# Fitting a nanobody to an acidic face of a SiaC family protein

How can a binder cover a surface where carboxylates lie beside hydrocarbon? Charged groups need partners when they lose water, while nonpolar groups need a close fit. This mostly helical site, on a SiaC family regulatory phosphoprotein domain-containing protein from Bacteroidota, poses both problems.

Target sequence: MNPIKIEGTEDTPAVCLDKTIGVFEVSGRSLPEDAAGFYAPILKWLENYAADPNPKTEFTIKLEYFNTASSKLLLDLLTRLEKISNAKILWYSYEDDEDMQEAGQEFSELVEVPFELKNF

Starting nanobody: QVQLVESGGGMVQPGGSLRLSCAASGFTVSKYRMSWVRRAPGKGPEWVSYIARVLGLLLYADSVKGRFTISRDNAKNTLYLQMNSLKPEDTALYYCARIRLTPKGKDYWGQGTQVTVSS

Structure prediction before any mutation:
Amino acid sequence: MNPIKIEGTEDTPAVCLDKTIGVFEVSGRSLPEDAAGFYAPILKWLENYAADPNPKTEFTIKLEYFNTASSKLLLDLLTRLEKISNAKILWYSYEDDEDMQEAGQEFSELVEVPFELKNF
Amino acid sequence: QVQLVESGGGMVQPGGSLRLSCAASGFTVSKYRMSWVRRAPGKGPEWVSYIARVLGLLLYADSVKGRFTISRDNAKNTLYLQMNSLKPEDTALYYCARIRLTPKGKDYWGQGTQVTVSS
Repeated sequence: MNPIKIEGTEDTPAVCLDKTIGVFEVSGRSLPEDAAGFYAPILKWLENYAADPNPKTEFTIKLEYFNTASSKLLLDLLTRLEKISNAKILWYSYEDDEDMQEAGQEFSELVEVPFELKNF
Repeated sequence: QVQLVESGGGMVQPGGSLRLSCAASGFTVSKYRMSWVRRAPGKGPEWVSYIARVLGLLLYADSVKGRFTISRDNAKNTLYLQMNSLKPEDTALYYCARIRLTPKGKDYWGQGTQVTVSS
């Protein structure tokens, strides 16, 4: 399956989804004008990936910030990983960013996939 | 200074309803995860419901799903718990709480309001 590579902007995250090299990463800032439109190809990619996943999947979230519209799409994205055997979510936050740390903790309680809460 | 004051508890018969209120001061309730926690006689604390901070999702313990509804009124800075179809097992001291999600945070609790469900 073809990889997704989206270059980040000041208001949209960088995305790298590559089954062949085993990289699954969303990074930067998520304030897209059309959150549903931005995340739609990512959600579709993950749906297709879940049909024949790698033996291990480590999905990395390195977001410095995300708005309310993005939070709903992020929950949908992370929930898609529930159907993938041996999936894990790596949630990154700055050590002094309690808001992002609490967001990671809340997602970990809502999504039935193991989380590792890490620092940049 | 953070304060949480619960009210609305009392005695009801099985099948009855109560609405608990939690008046908050010293912070804005809509900016934090707000929880209801109960402590039955002889038992440790049991979470009942919360409103998530960043997603606004409403979460419930299995034992209360479909019977209890958590809500908040941002203009009044007040958290609510509507309790319907009450059972004797719901008898407890009910606390409003702002519970930390990280080891470095702080917990804030009200004094609790008693709910007693008996014939």

Nothing here is measured in a laboratory: all structures and effects on binding are a model's predictions. Each variant is compared with the baseline, the best design so far. Residues are numbered sequentially along each chain, without an antibody numbering scheme.

## 1. Ala52Leu

The binder's Ala52, in CDR2, only grazes target Glu106. What happens when it becomes leucine?

The variant ranks worse, and alanine stays. The model cannot place it confidently on the target, so no contacts explain the setback.

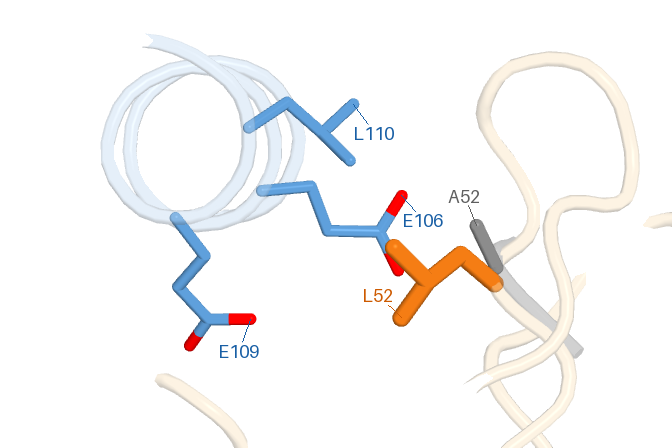
Ala52Leu is shown with the old side chain gray, the new one orange, and target Glu106, Glu109 and Leu110 blue. In every panel, a dashed line is a polar contact in that particular model; a bond that most other predictions lack is treated as absent in the text.

## 2. Leu101Ile

In the binder's CDR3, Leu101 rests against target Glu102, Gln105 and Glu106. How does its isomer, isoleucine, compare?

It ranks far worse and is dropped. No reliable pose emerges, but moving the branch nearer the backbone may spoil the fit against the target helix.

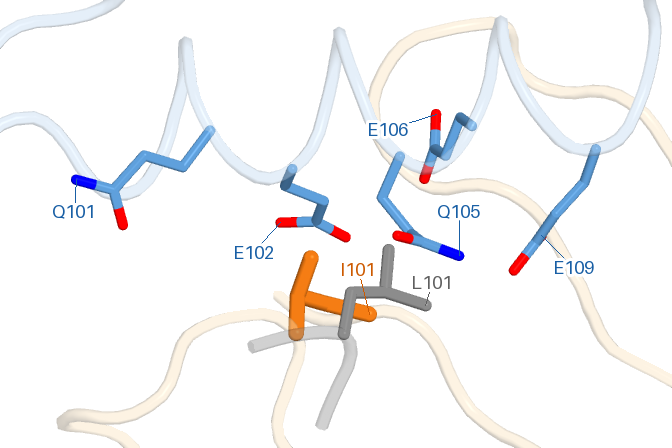
Leu101Ile appears beside target Glu102, Gln105 and Glu106.

## 3. Ala52Arg

What does arginine do in place of the binder's Ala52, at the fringe of target Glu106?

The result ranks far worse, leaving the baseline unchanged. Its placement is uncertain. Although acids lie nearby, the position may lack room for a long, charged side chain.

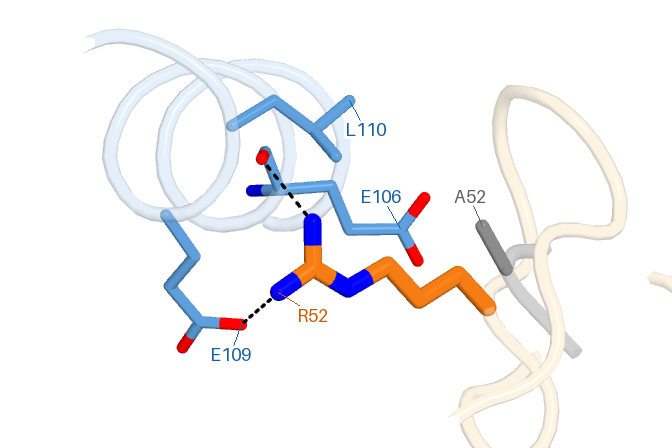
Target Glu106, Glu109 and Leu110 are drawn around Ala52Arg.

## 4. Arg33Lys

The binder's Arg33, in CDR1, forms a salt bridge with target Glu109. What follows if lysine supplies the charge?

Lysine ranks far worse, so arginine remains. With no dependable complex to inspect, one can only infer that arginine's reach or its broad hydrogen-bonding group matters beyond charge.

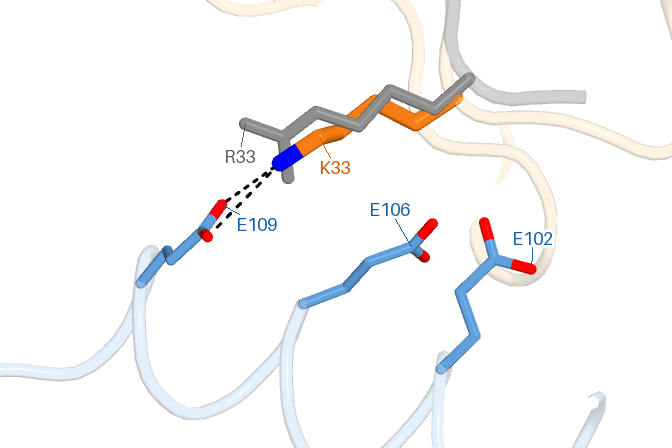
Arg33Lys is shown with target Glu102, Glu106 and Glu109.

## 5. Thr102Val

The binder's Thr102, in CDR3, lies against target Gln101 and Glu102. How does valine, with a methyl replacing the hydroxyl, fare?

This variant ranks better and becomes the baseline. Valine keeps those contacts and also meets target Glu98. The binder's Arg100 gains salt bridges to target Glu98 and Asp99 and a hydrogen bond to the Glu98 backbone, while binder Arg53 loses its bridge to Asp99. The benefit may come from the loop settling differently as well as from valine's own packing.

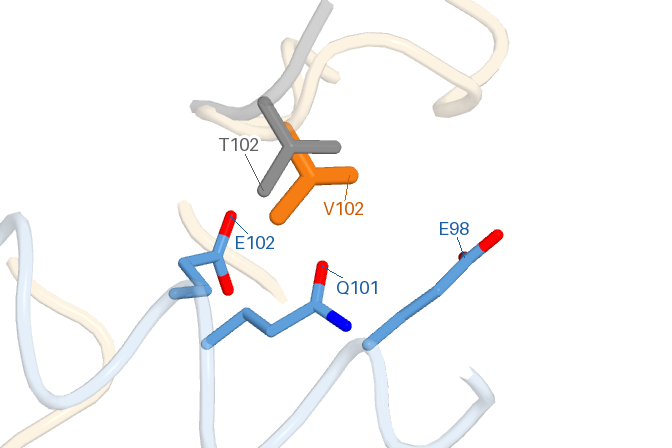
Thr102Val appears with target Glu98, Gln101 and Glu102.

## 6. Ala52Leu

With Val102 now in the binder, its Ala52 still only brushes target Glu106. What does leucine do in this setting?

Now it ranks better, making Ala52Leu+Thr102Val the baseline. Leucine packs against target Glu106 and Leu110, plausibly filling space that alanine leaves open. Since the same change hurts the starting design, its value depends on context, perhaps because Thr102Val alters how the nanobody sits.

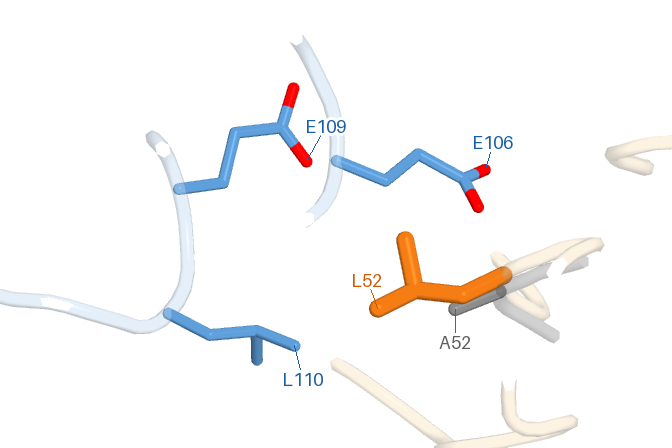
Ala52Leu is drawn beside target Glu106, Glu109 and Leu110.

## 7. Pro103Tyr

The binder's Pro103, in CDR3, makes glancing contact with target Gln101. What comes of tyrosine here?

The design ranks far worse, and proline is retained. Tyrosine finds no consistent partner on the target. Proline's ring restricts the backbone, so its contribution may be to shape the loop.

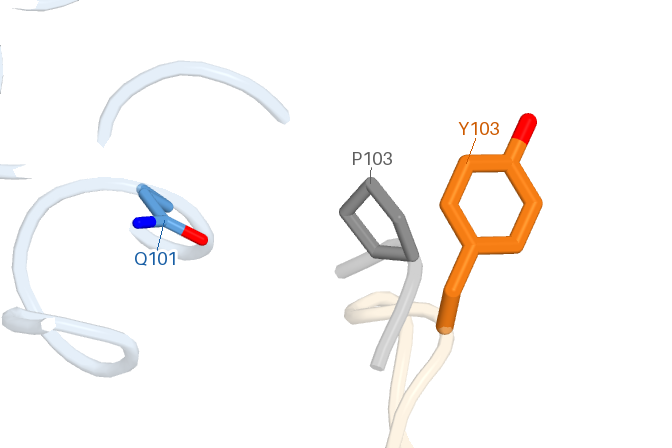
Pro103Tyr is shown near target Gln101.

## 8. Leu52Gly

The binder's Leu52 sits against target Glu106 and Leu110. How does glycine compare?

Glycine ranks far worse and is discarded. The model settles on no trustworthy pose; removing the side chain probably sacrifices packing and loosens CDR2.

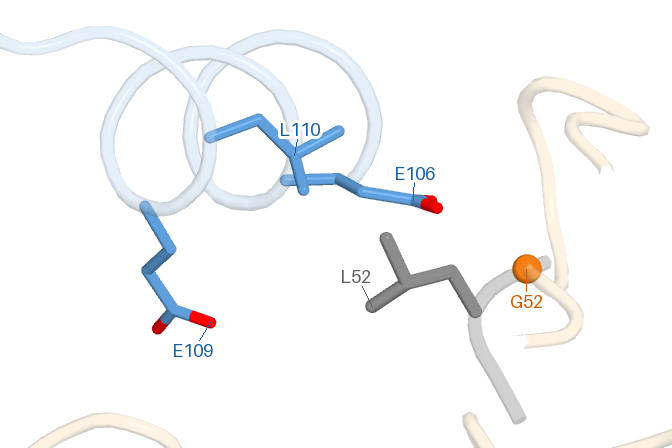
Leu52Gly appears with target Glu106, Glu109 and Leu110.

## 9. Val102His

What happens when histidine replaces the binder's Val102, which contacts target Glu98, Gln101 and Glu102?

Valine stays, because the variant ranks far worse. Its contacts cannot be assigned confidently. Threonine and valine are both compact and branched near the backbone, a shape that may fit better than an imidazole ring.

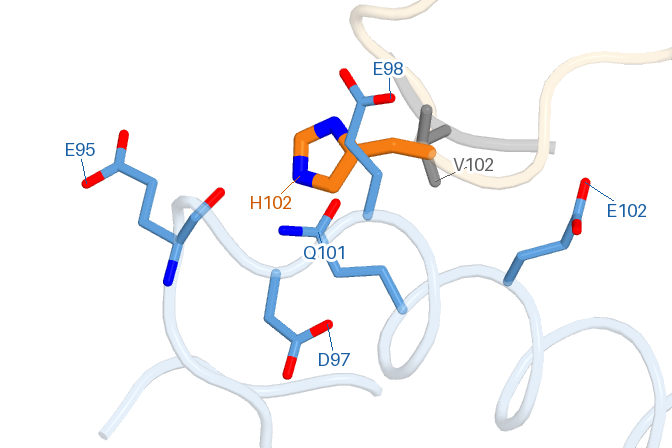
Val102His is laid onto the earlier design's pose, near target Glu98, Gln101 and Glu102.

## 10. Val54Tyr

In CDR2, the binder's Val54 touches target Ala103 and Phe107, and its backbone hydrogen-bonds to target Glu106. What does tyrosine bring?

It ranks far worse and is not kept. Tyrosine preserves the backbone bond, lies along target Asp99, Glu102, Ala103 and Glu106, and hydrogen-bonds to Glu102 and the Asp99 backbone. However, it leaves Phe107, and binder Arg53 loses contacts with Asp99. The added polar contacts apparently cannot repay weaker nonpolar packing and rearranged neighbors.

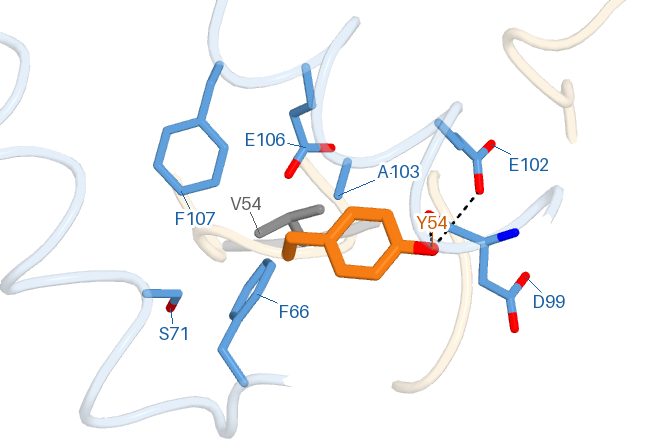
Val54Tyr is shown among target Asp99, Glu102, Ala103, Glu106 and Phe107.

## 11. Arg100Tyr

The binder's Arg100, in CDR3, pairs with target Glu98, Asp99 and Glu102 and hydrogen-bonds to the Glu98 backbone. How does tyrosine perform there?

This change ranks far worse, so the baseline holds. Tyrosine merely skims Glu98 and Glu102. The likely cost is the loss of salt bridges, which a neutral ring cannot make.

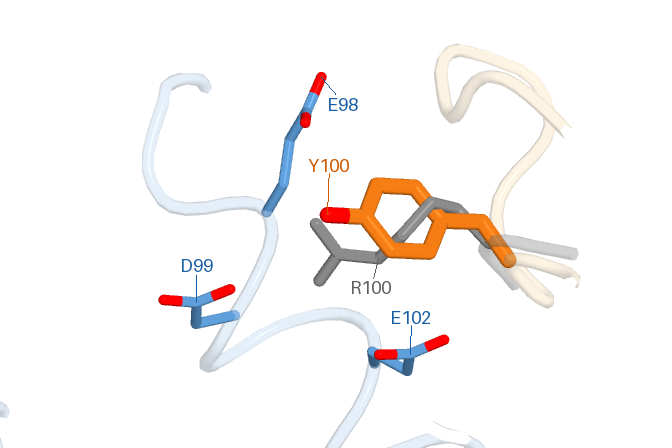
Arg100Tyr appears beside target Glu98, Asp99 and Glu102.

## 12. Arg53Lys

The binder's Arg53, in CDR2, forms a salt bridge with target Glu102, touches Asp99 and hydrogen-bonds to that residue's backbone. Its own backbone bonds to target Glu106. What difference does lysine make?

The ranking is about level, and arginine is carried forward. Lysine keeps the bond to Glu106 and forms its salt bridge with Asp99 instead. A choice of nearby acids may let either positive side chain serve.

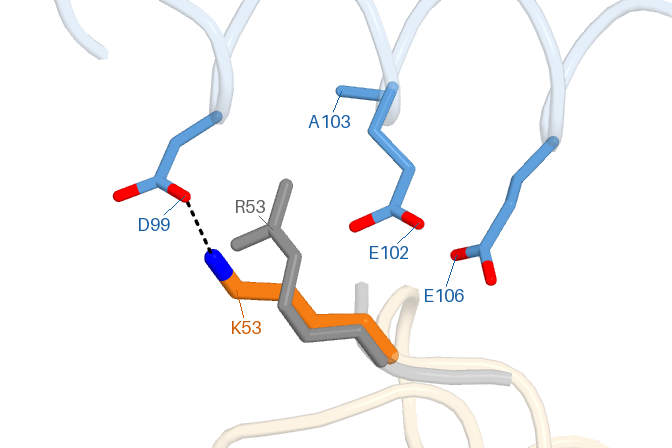
Arg53Lys is drawn with target Asp99, Glu102 and Glu106.

## 13. Pro103Asn

What if the binder's Pro103, scarcely in contact with target Gln101, becomes asparagine?

The variant ranks far worse and is set aside. It has no convincing pose. That both asparagine and tyrosine do poorly supports the inference that proline holds CDR3 in a useful shape.

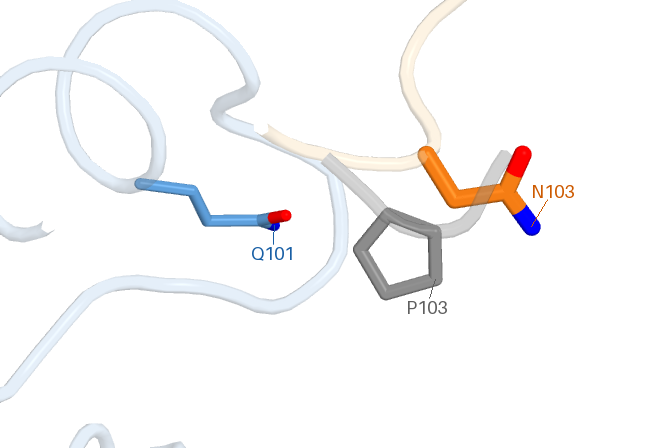
Pro103Asn is overlaid on the earlier design's pose, beside target Gln101.

## 14. Leu52Tyr

How does tyrosine fare in place of the binder's Leu52, against target Glu106 and Leu110?

Leucine remains, as tyrosine ranks far worse. The complex is too uncertain to interpret, but the rigid ring may be too bulky. Taken together, the variants here suggest a medium-sized aliphatic side chain, provided the binder also carries Val102.

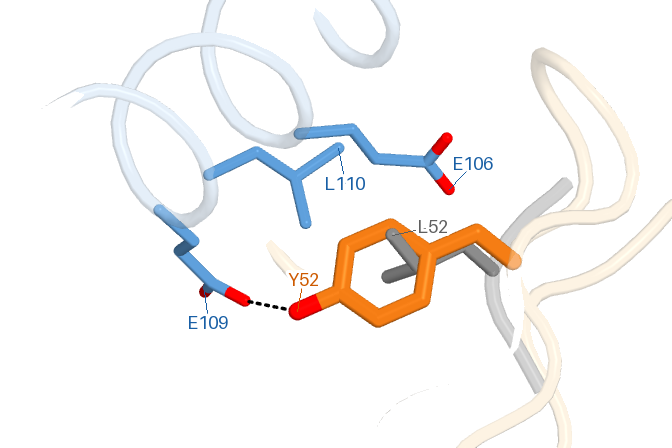
Leu52Tyr is shown with target Glu106, Glu109 and Leu110.

## 15. Val54Ile

The side chain of binder Val54 meets target Ala103 and Phe107. What is the effect of isoleucine, one carbon larger?

Isoleucine ranks better and joins the baseline. It retains those contacts and the backbone bond to target Glu106, while adding packing against target Phe66, Glu106 and Leu110. It probably fills the hydrophobic patch more completely while preserving valine's branching.

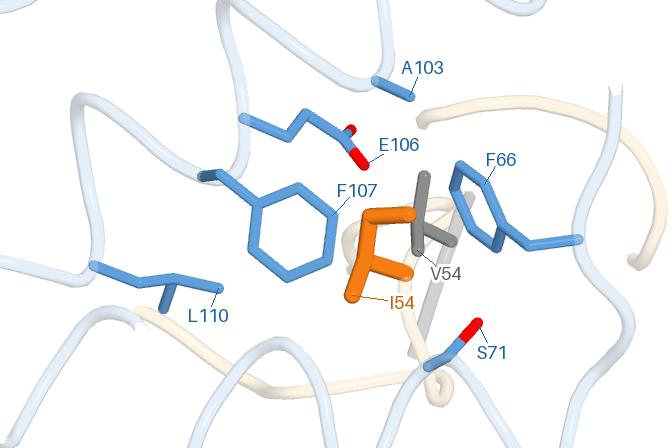
Val54Ile appears among target Phe66, Ala103, Glu106, Phe107 and Leu110.

## 16. Ile54Trp

The binder's Ile54 nestles among target Phe66, Ala103, Glu106, Phe107 and Leu110. What happens with tryptophan?

The design ranks far worse, and isoleucine stays. Tryptophan contacts target Asp99, Ala103 and Glu106 but misses Phe66, Phe107 and Leu110. Binder Leu55 changes partners, and binder Arg33 loses its bridge to Glu106. Like tyrosine, tryptophan seems too large for the patch and turns toward the acids.

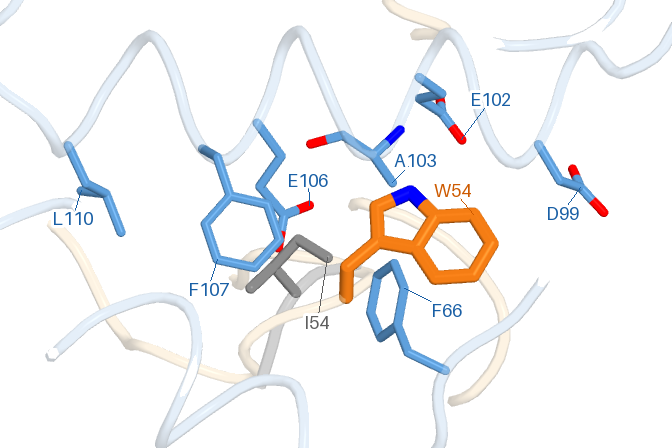
Ile54Trp is drawn with target Phe66, Asp99, Ala103, Glu106, Phe107 and Leu110.

## 17. Arg100His

How does histidine compare with the binder's Arg100, the salt-bridge partner of target Glu98, Asp99 and Glu102?

It ranks far worse, leaving arginine in place. Histidine hardly reaches Glu98 and Glu102. Being shorter and mostly uncharged at neutral pH, it presumably leaves these acids poorly compensated, as tyrosine does.

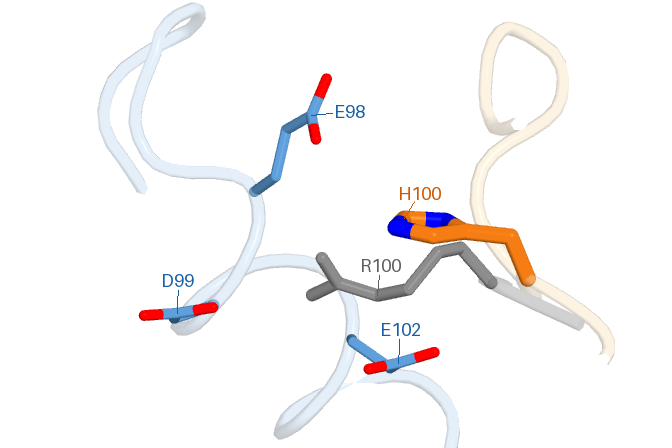
Arg100His is shown beside target Glu98, Asp99 and Glu102.

## What this target wants

The best design overall is Ala52Leu+Val54Ile+Thr102Val. It ranks far better than the start, and its interface is predicted with confidence.

Final sequence: QVQLVESGGGMVQPGGSLRLSCAASGFTVSKYRMSWVRRAPGKGPEWVSYILRILGLLLYADSVKGRFTISRDNAKNTLYLQMNSLKPEDTALYYCARIRLVPKGKDYWGQGTQVTVSS

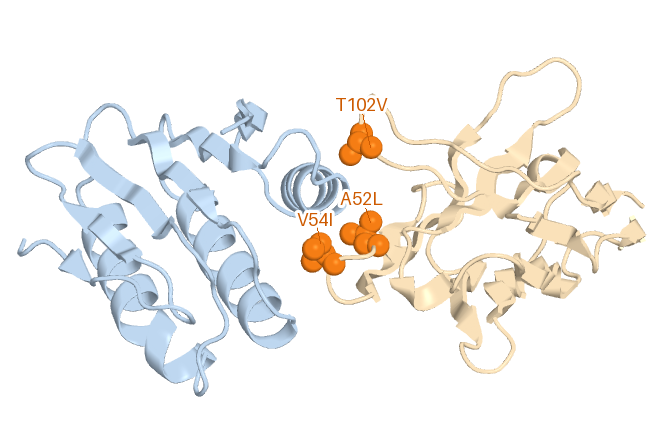
The final complex shows the target in pale blue and the binder in pale orange, with the changed side chains as orange spheres.

The predictions favor positive side chains facing the target's acids. Binder Arg100 serves target Glu98, Asp99 and Glu102, and binder Arg33 serves target Glu106 and Glu109. Arginine is preferred over the replacements tried at both, whereas binder position 53 also accepts lysine.

They also favor closely sized aliphatic side chains. The binder's Ile54 covers the patch around target Phe66, Phe107 and Leu110, with binder Leu52 and Leu57 also against Leu110, and binder Leu55 against target Ser71 and Lys72. In the binder's CDR3, Leu101 and Val102 lie along the acidic helix, probably supported by Pro103. Leu52 helps only once Val102 is present.

In the binder, the predictions argue against aromatic rings at positions 52, 54, 100 and 102, glycine or arginine at 52, lysine at 33, isoleucine at 101, and replacing Pro103. Modelled binding is best when arginines reach the acids and moderately sized hydrocarbon side chains fill the spaces between them.